The target was hypoxanthine phosphoribosyltransferase from Weissella: MEYKLQRTVLTPEDIQAMVQRVANEINTETAGEELVVVGVMKGAYIWMADLLRAMDRPDVIMDYIDVSSYVGDHSTGHITIQRDLKTDLAGKNVLIMDEVVDSGLTLRYLKADFEQRGAKRVYIAVATDKRPEGFNGDVDVDFVGAKVPNEFLVGYGMDYNENFRNMDSVKILELLDD

The starting design was a 67-residue minibinder: QHRPTDLAAVRAFIDGPDRDEAWRLFLIRNLHKDLAYLNGRIRSGRATPEERRQRREVIRLIRRLRQ

Modelled complex:
């Protein structure tokens, strides 16, 4: 056995409450203007679906982007767009949805990239925020579902080897030496 | 196509004086991708002895980075 599921960090009830709260916050902040929502796939799939349904407003255009990262030579980090969004962002209010923020590097890159494409305003909503106290990775996150421990988490879009994304809770996963 | 993390770069960061939290967390995320790849190789019966050694080292480095 190479892993063990440990304590629950967010219950299904916690997630339901945070989705409704964040949906209300997004609607309040972005009222009266069309919003382009971009999910960072595959992790944002469930968070985005829940938020869009809870936001329950007609003036949303939904899209998604698939990115990957790697560590290159000389300790450089790289972000590569695997599948780009198709919506024209020029002059639009844009909301990036992602299931987790930890380093902030991917979200910082995407926010800057969308601003370069002419977005009027770029917001970020994350389901879980793993960032340590006093650290934000030079990216402000506008809407946060829950602050969570900086542990290896699975569920609600967060995976291990593509498994657990569809779990209705967030749990700590312990890796075992075999 | 999987692109493995440069483990020497990770060891150098751990052993060095740099305390960049964004970089530390970025390394952890990419090491989890390596782990998922290597576990897939083992599950399919395709893992080489080197890949099994790499898996053990990746787990060790993740634990070091989380300390």
């Amino acid at each position: 056995m190479e892993y063990k599921l440990q304590r629950t960090v967010l219950t299904p009830e916690d997630i339901q409450a945070m989705v409704q709260r964040v949906a209300n916050e997004i609607n309040t902040e972005t009222a009266g203007e069309e919003l382009v929502v971009v999910g960072v796939m595959k992790g944002a799939y469930i968070w985005m679906a829940d938020l869009l349904r809870a936001m329950d407003r007609p003036d949303v255009i939904m899209d998604y982007i698939d990115v990957s990262s790697y560590v290159g030579d000389h300790s450089t980090g790289h972000i590569t767009i695997q599948r780009d969004l198709k919506t024209d962002l020029a002059g639009k209010n844009v909301l990036i949805m992602d299931e987790v923020v930890d380093s902030g590097l991917t979200l910082r890159y995407l926010k800057a990239d969308f601003e370069q494409r002419g977005a009027k305003r770029v917001y970020i909503a994350v389901a879980t925020d793993k960032r340590p106290e006093g650290f934000n990775g030079d990216v402000d996150v506008d809407f946060v579902g829950a602050k969570v421990p900086n542990e290896f988490l699975v569920g609600y879009g967060m995976d291990y080897n593509e498994n657990f994304r569809n779990m209705d809770s967030v749990k700590i996963l312990e890796l075992l030496d075999d | 196509q999987h692109r493995p993390t440069d483990l020497a770069a990770v060891r150098a960061f751990i052993d060095g004086p740099d305390r960049d939290e964004a970089w530390r967390l970025f390394l952890i995320r990419n090491l989890h991708k390596d782990l998922a790849y290597l576990n897939g190789r083992i599950r399919s019966g395709r893992a080489t002895p080197e890949e099994r050694r790499q898996r053990r080292e990746v787990i060790r480095l993740i634990r070091r980075l989380r300390q």

The site included a strand region of the target running from Ser69 to Gly77, loops carrying Asp102, Phe135, Phe152 and Tyr160, and the end of the chain around Leu175 and Asp177. The binder met it mainly through helix 2, flanked by its opening loop and helix 3. All structures and outcomes here were predictions, with no affinity measurements behind them. Each round made its swaps on the best design so far, called the template, and was judged against it.

## Round 1: Position 59

Swapping binder Ile59 to Lys, in helix 3, was predicted to be harmful. The isoleucine had only grazed target Asp177, and the variant could not be placed reliably on the target. So faint a contact did not explain the loss, and the template stayed unchanged.

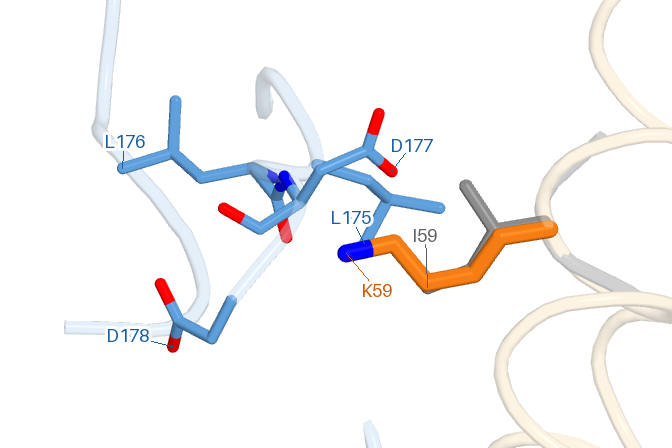
Ile59 to Lys overlaid on the template's pose, with the old side chain gray, the new one orange and target Leu175 to Asp178 blue. Throughout, dashed lines are the polar contacts of just the one model drawn; the text counts only contacts that most of the models share.

## Round 2: Position 23

With Trp23 to Met in helix 2, the binder was predicted to bind more weakly. The tryptophan had rested against target Val71, Ser75, Thr76 and Gly77, whereas the variant had no dependable binding position. A slim, flexible methionine probably could not replace the broad ring on that strand surface. Trp23 was retained.

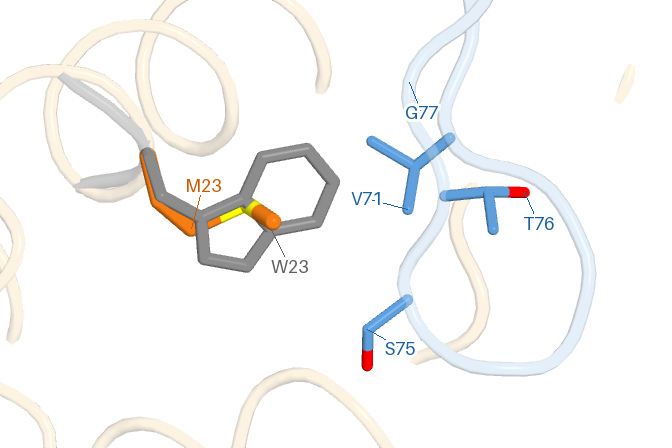
Trp23 to Met overlaid on the template's pose, beside target Val71, Ser75, Thr76 and Gly77.

## Round 3: Position 25

The predicted effect of binder Leu25 to Pro was negative. Leucine had nestled against target Asp102, Ser103 and Phe135; with proline, the arrangement of the complex became uncertain. Proline lacks the backbone hydrogen needed for helical hydrogen bonding, so it may have distorted helix 2 as well as removing that packing. The swap was dropped.

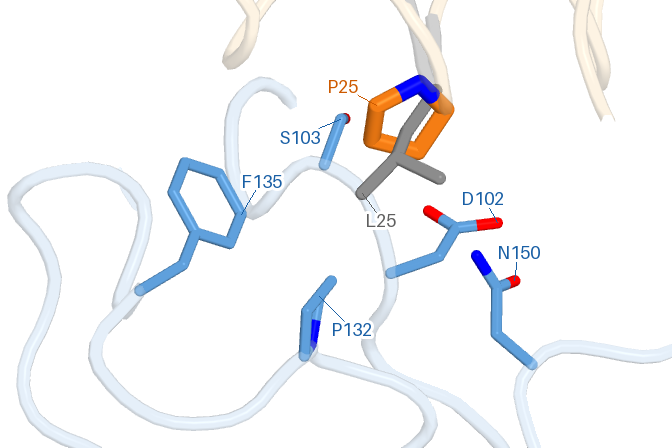
Leu25 to Pro overlaid on the template's pose, near target Asp102, Ser103, Pro132 and Phe135.

## Round 4: Position 63

A binder carrying Arg63 to Phe in helix 3 was predicted to bind worse. Arginine had formed a salt bridge with target Asp177, and no convincing complex emerged for the variant. Losing that charge pair was a plausible cause, since a neutral ring could not supply it. Arg63 stayed.

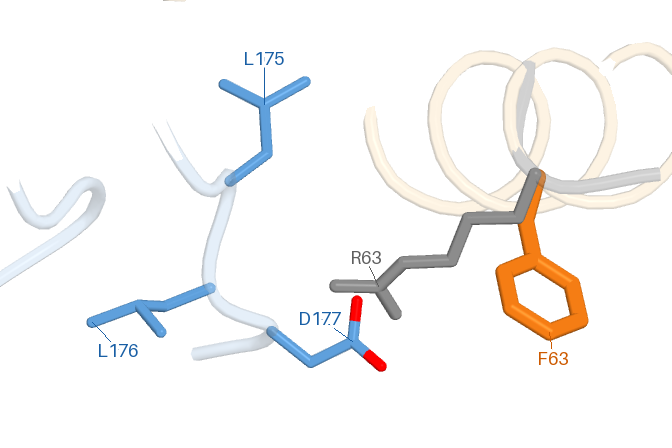
Arg63 to Phe overlaid on the template's pose, by target Leu175, Leu176 and Asp177.

## Round 5: Position 39

Binder Asn39 to Lys, in helix 2, had a negative predicted effect. Asparagine had hydrogen-bonded to target Tyr160, while the lysine variant's placement was unresolved. A long, charged side chain may have fitted poorly where the neutral amide had sat. The template was kept.

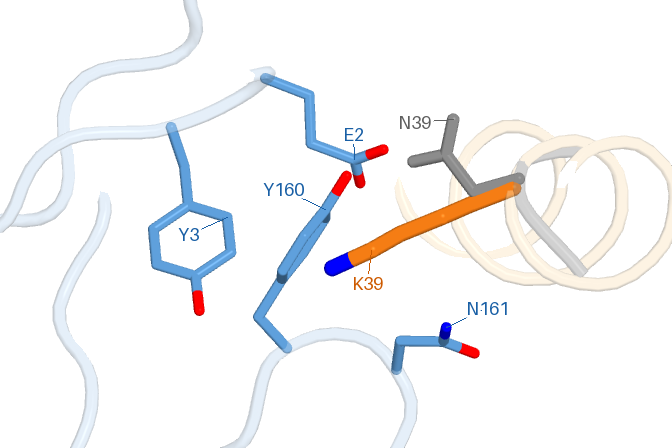
Asn39 to Lys overlaid on the template's pose, among target Glu2, Tyr3, Tyr160 and Asn161.

## Round 6: Position 55

Changing binder Arg55 to Glu in helix 3 was predicted to be harmless. Arginine had lightly brushed target Glu2, Leu176 and Asp178. Glutamate just reached target Met1, against which binder Ile59 now also packed. The charge reversal was probably tolerated because position 55 was only loosely engaged in this template. With no gain, it was not adopted.

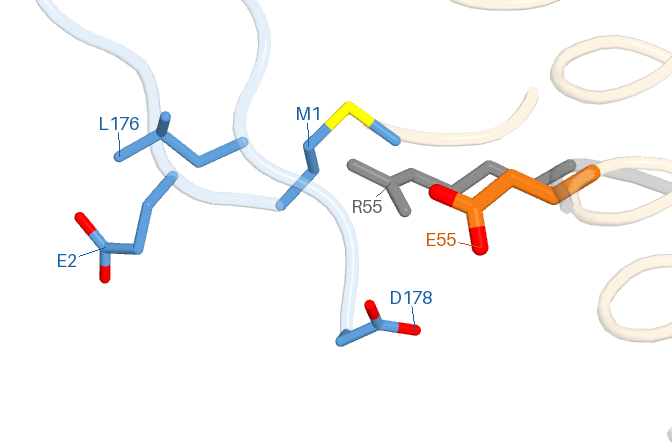
Arg55 to Glu with target Met1, Glu2, Leu176 and Asp178.

## Round 7: Positions 29 and 36

Binder Arg29 to Asn and Ala36 to Arg, both in helix 2, were together predicted to be harmful. Arg29 had lain against target Asp102 and formed a salt bridge with it, while Ala36 had touched target Asn161. The variant gave no trustworthy binding geometry. Either the lost charge pair or crowding at position 36 could have been responsible, and neither swap was kept.

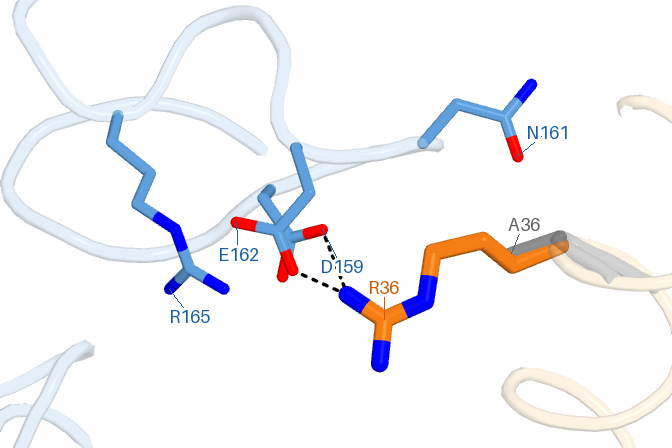
Ala36 to Arg with target Asp159, Asn161, Glu162 and Arg165.

## Round 8: Position 43

After Arg43 to His in helix 2, the binder was predicted to bind about as well as before. Arginine had only skimmed target Glu2, and histidine made no lasting contact, so there was apparently little to lose. The template kept Arg43.

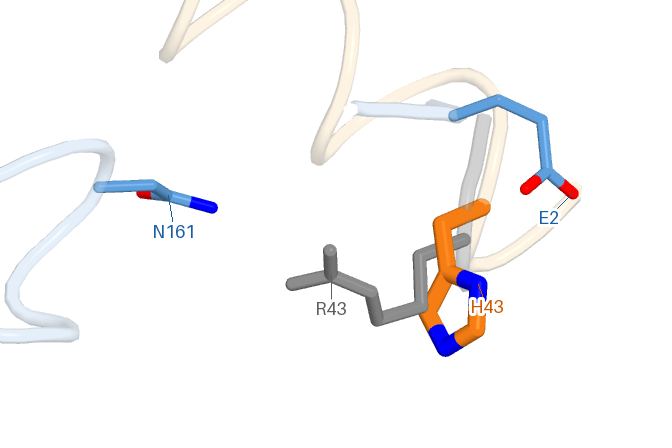
Arg43 to His near target Glu2 and Asn161.

## Round 9: Positions 9 and 29

For binder Ala9 to Met in helix 1 with Arg29 to Lys in helix 2, the predicted effect was negative. Ala9 had scarcely reached target Ser75, Arg29 had paired with target Asp102, and the variant's contacts could not be established. Lysine preserved the charge but perhaps lacked arginine's reach and geometry, although the bulkier methionine could equally have been at fault. Both were discarded.

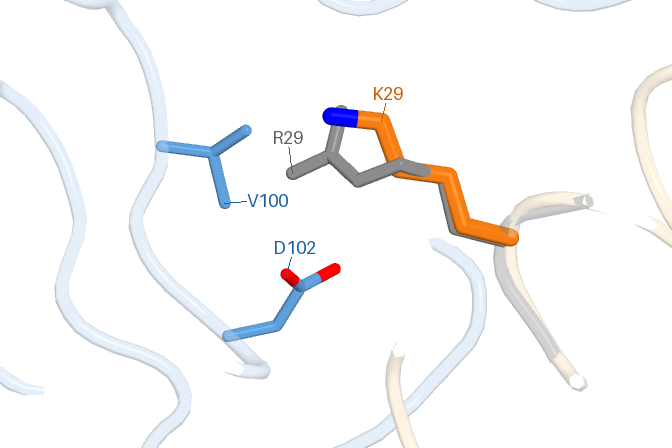
Arg29 to Lys overlaid on the template's pose, beside target Val100 and Asp102.

## Round 10: Position 39

With Asn39 to Tyr, the binder was predicted to bind more tightly. The hydrogen bond to target Tyr160 gave way to packing against target Glu2, Tyr3, Tyr160 and Asn161. Set beside the lysine of round 5, this suggested that the patch rewarded a broad aromatic face more than length alone. The variant became the template.

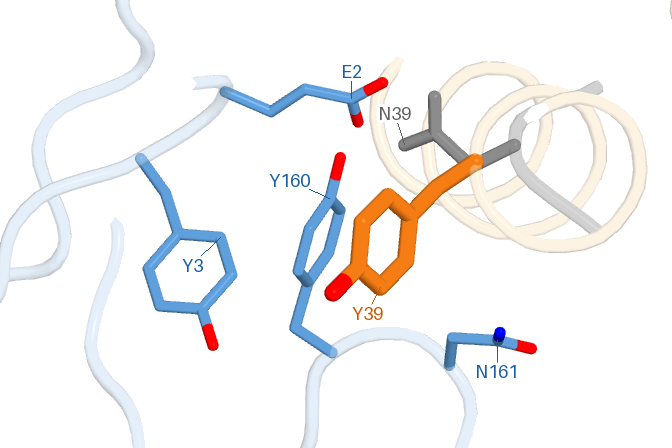
Asn39 to Tyr among target Glu2, Tyr3, Tyr160 and Asn161.

## Round 11: Positions 25 and 42

Combining binder Leu25 to Met and Ile42 to Ala, both in helix 2, gave a design predicted to bind worse. Methionine kept leucine's contacts with target Asp102, Ser103, Pro132 and Phe135 and added Lys130, while alanine lost a marginal touch on target Glu2. Binder Ala22 gained packing on target Ser103, and binder Arg55 traded a hydrogen bond to the target Leu176 backbone for a salt bridge with Asp178. These contacts did not clearly explain the decline, and the pair was dropped.

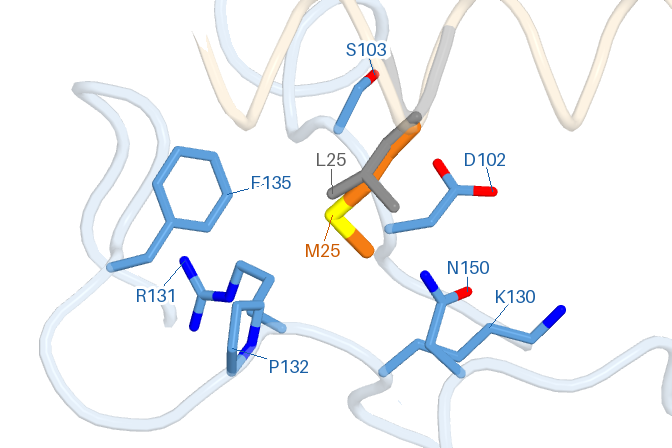
Leu25 to Met with target Asp102, Ser103, Lys130, Pro132 and Phe135.

## Round 12: Position 66

Binder Arg66 to Glu, in helix 3, had a strongly negative predicted effect. Arginine had hydrogen-bonded to the backbone of target Asn150, and the variant found no well-defined seat. Glutamate could not donate such a bond and may also have been repelled by target Glu151. Arg66 remained.

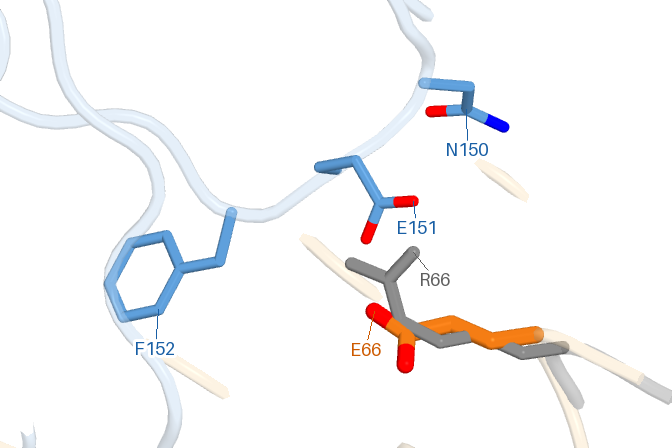
Arg66 to Glu beside target Asn150, Glu151 and Phe152.

## Round 13: Position 35

Swapping binder Leu35 to Ala in helix 2 was predicted to be helpful. Both side chains packed against target Leu175, and the gains appeared in helix 3. Binder Arg55 hydrogen-bonded to the target Glu2 backbone, binder Ile59 met target Leu175, and binder Arg66 formed a salt bridge with target Glu151. The smaller residue may have let that helix settle closer. Ala35 joined Tyr39 in the template.

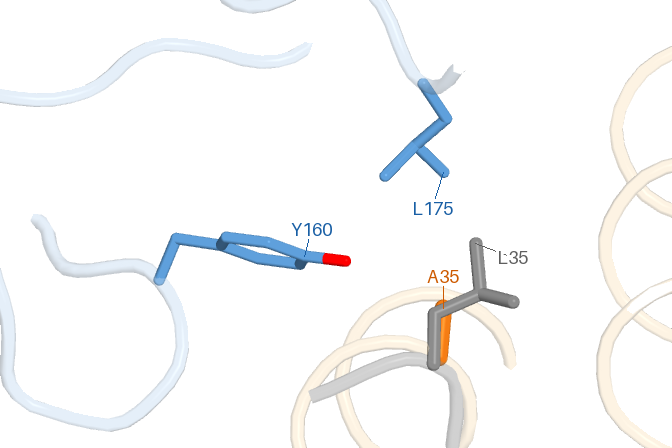
Leu35 to Ala with target Tyr160 and Leu175.

## Round 14: Positions 32 and 59

With His32 to Tyr in helix 2 and Ile59 to Lys in helix 3, the binder was predicted to bind better. Tyrosine kept histidine's packing on target Phe152 and extended to Leu175. Lysine retained isoleucine's contact with target Leu175, adding salt bridges to Glu2 and Asp178 and a hydrogen bond to the Leu176 backbone. The backbone of binder Ala35 also gained a hydrogen bond to target Tyr160. In exchange, binder Arg29 and Asn30 lost packing on target Asp102 and Tyr70 respectively, and binder Arg55 lost its bond to the target Glu2 backbone.

Lys59 alone had been predicted to be harmful in round 1, so its value may have depended on the swaps now around it. Neither new swap could be credited separately, and both entered the template.

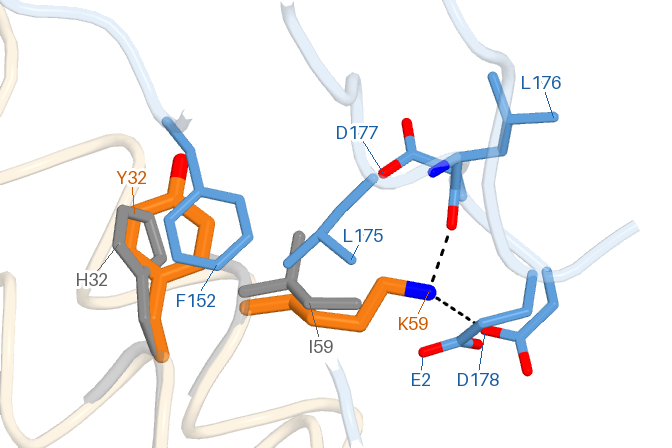
His32 to Tyr and Ile59 to Lys with target Glu2, Phe152 and Leu175 to Asp178.

## Round 15: Position 32

Tyr32 to Val left the binder predicted to bind more weakly. Valine still touched target Phe152 but exchanged Leu175 for Tyr160, and binder Lys33 lost its hydrogen bond to the target Ser69 backbone. The short, branched side chain probably could not span Phe152 and Leu175, and may have suited the helix less well. Tyr32 was kept.

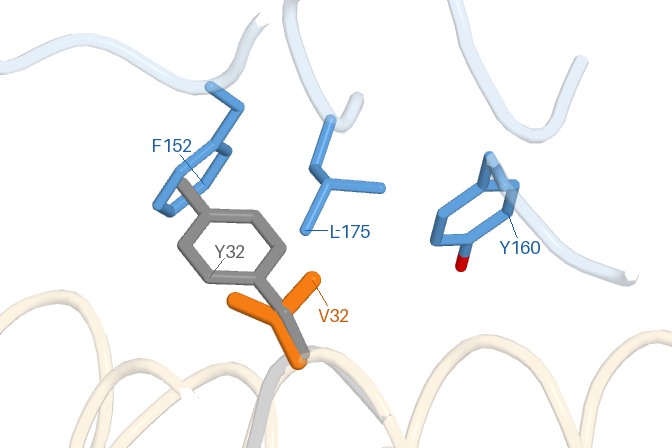
Tyr32 to Val with target Phe152, Tyr160 and Leu175.

## The final design and its lessons

The best design came from round 14 and carried His32 to Tyr, Leu35 to Ala, Asn39 to Tyr and Ile59 to Lys. It was predicted to bind far better than the start, with a confidently modelled interface.

Its sequence was: QHRPTDLAAVRAFIDGPDRDEAWRLFLIRNLYKDAAYLYGRIRSGRATPEERRQRREVKRLIRRLRQ

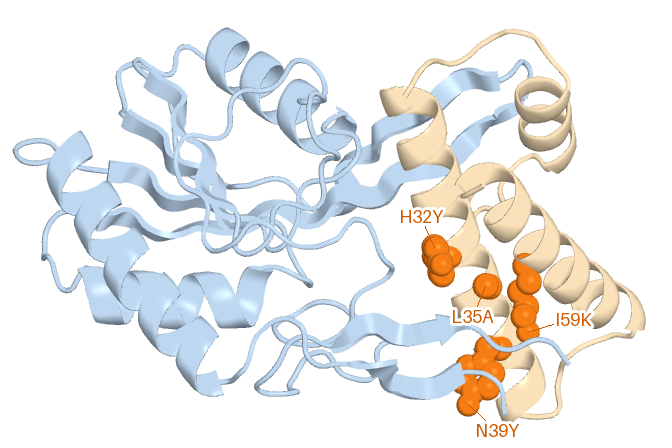
The final complex, with the target pale blue, the binder pale orange and the side chains changed from the start as orange spheres.

Along binder helix 2, the predictions favored aromatic side chains: Trp23 on the target's strand surface, Tyr32 across target Phe152 and Leu175, and Tyr39 against target Tyr3 and Tyr160. They also favored a small residue at binder position 35. Binder Leu25 on target Phe135 and binder Arg29 at target Asp102 appeared worth keeping, though much of that evidence came from paired swaps. Binder Phe26, Asn30 and Lys33 engaged the target around Ser69 but were never varied.

Along helix 3, the predictions favored positive side chains facing the target's acidic groups: binder Arg63 at Asp177, Arg66 at Glu151 and, alongside Tyr32, Ala35 and Tyr39, Lys59 at Glu2 and Asp178. They argued against methionine at binder position 23, proline at 25, valine at 32, lysine at 39, phenylalanine at 63 and, most strongly, glutamate at 66.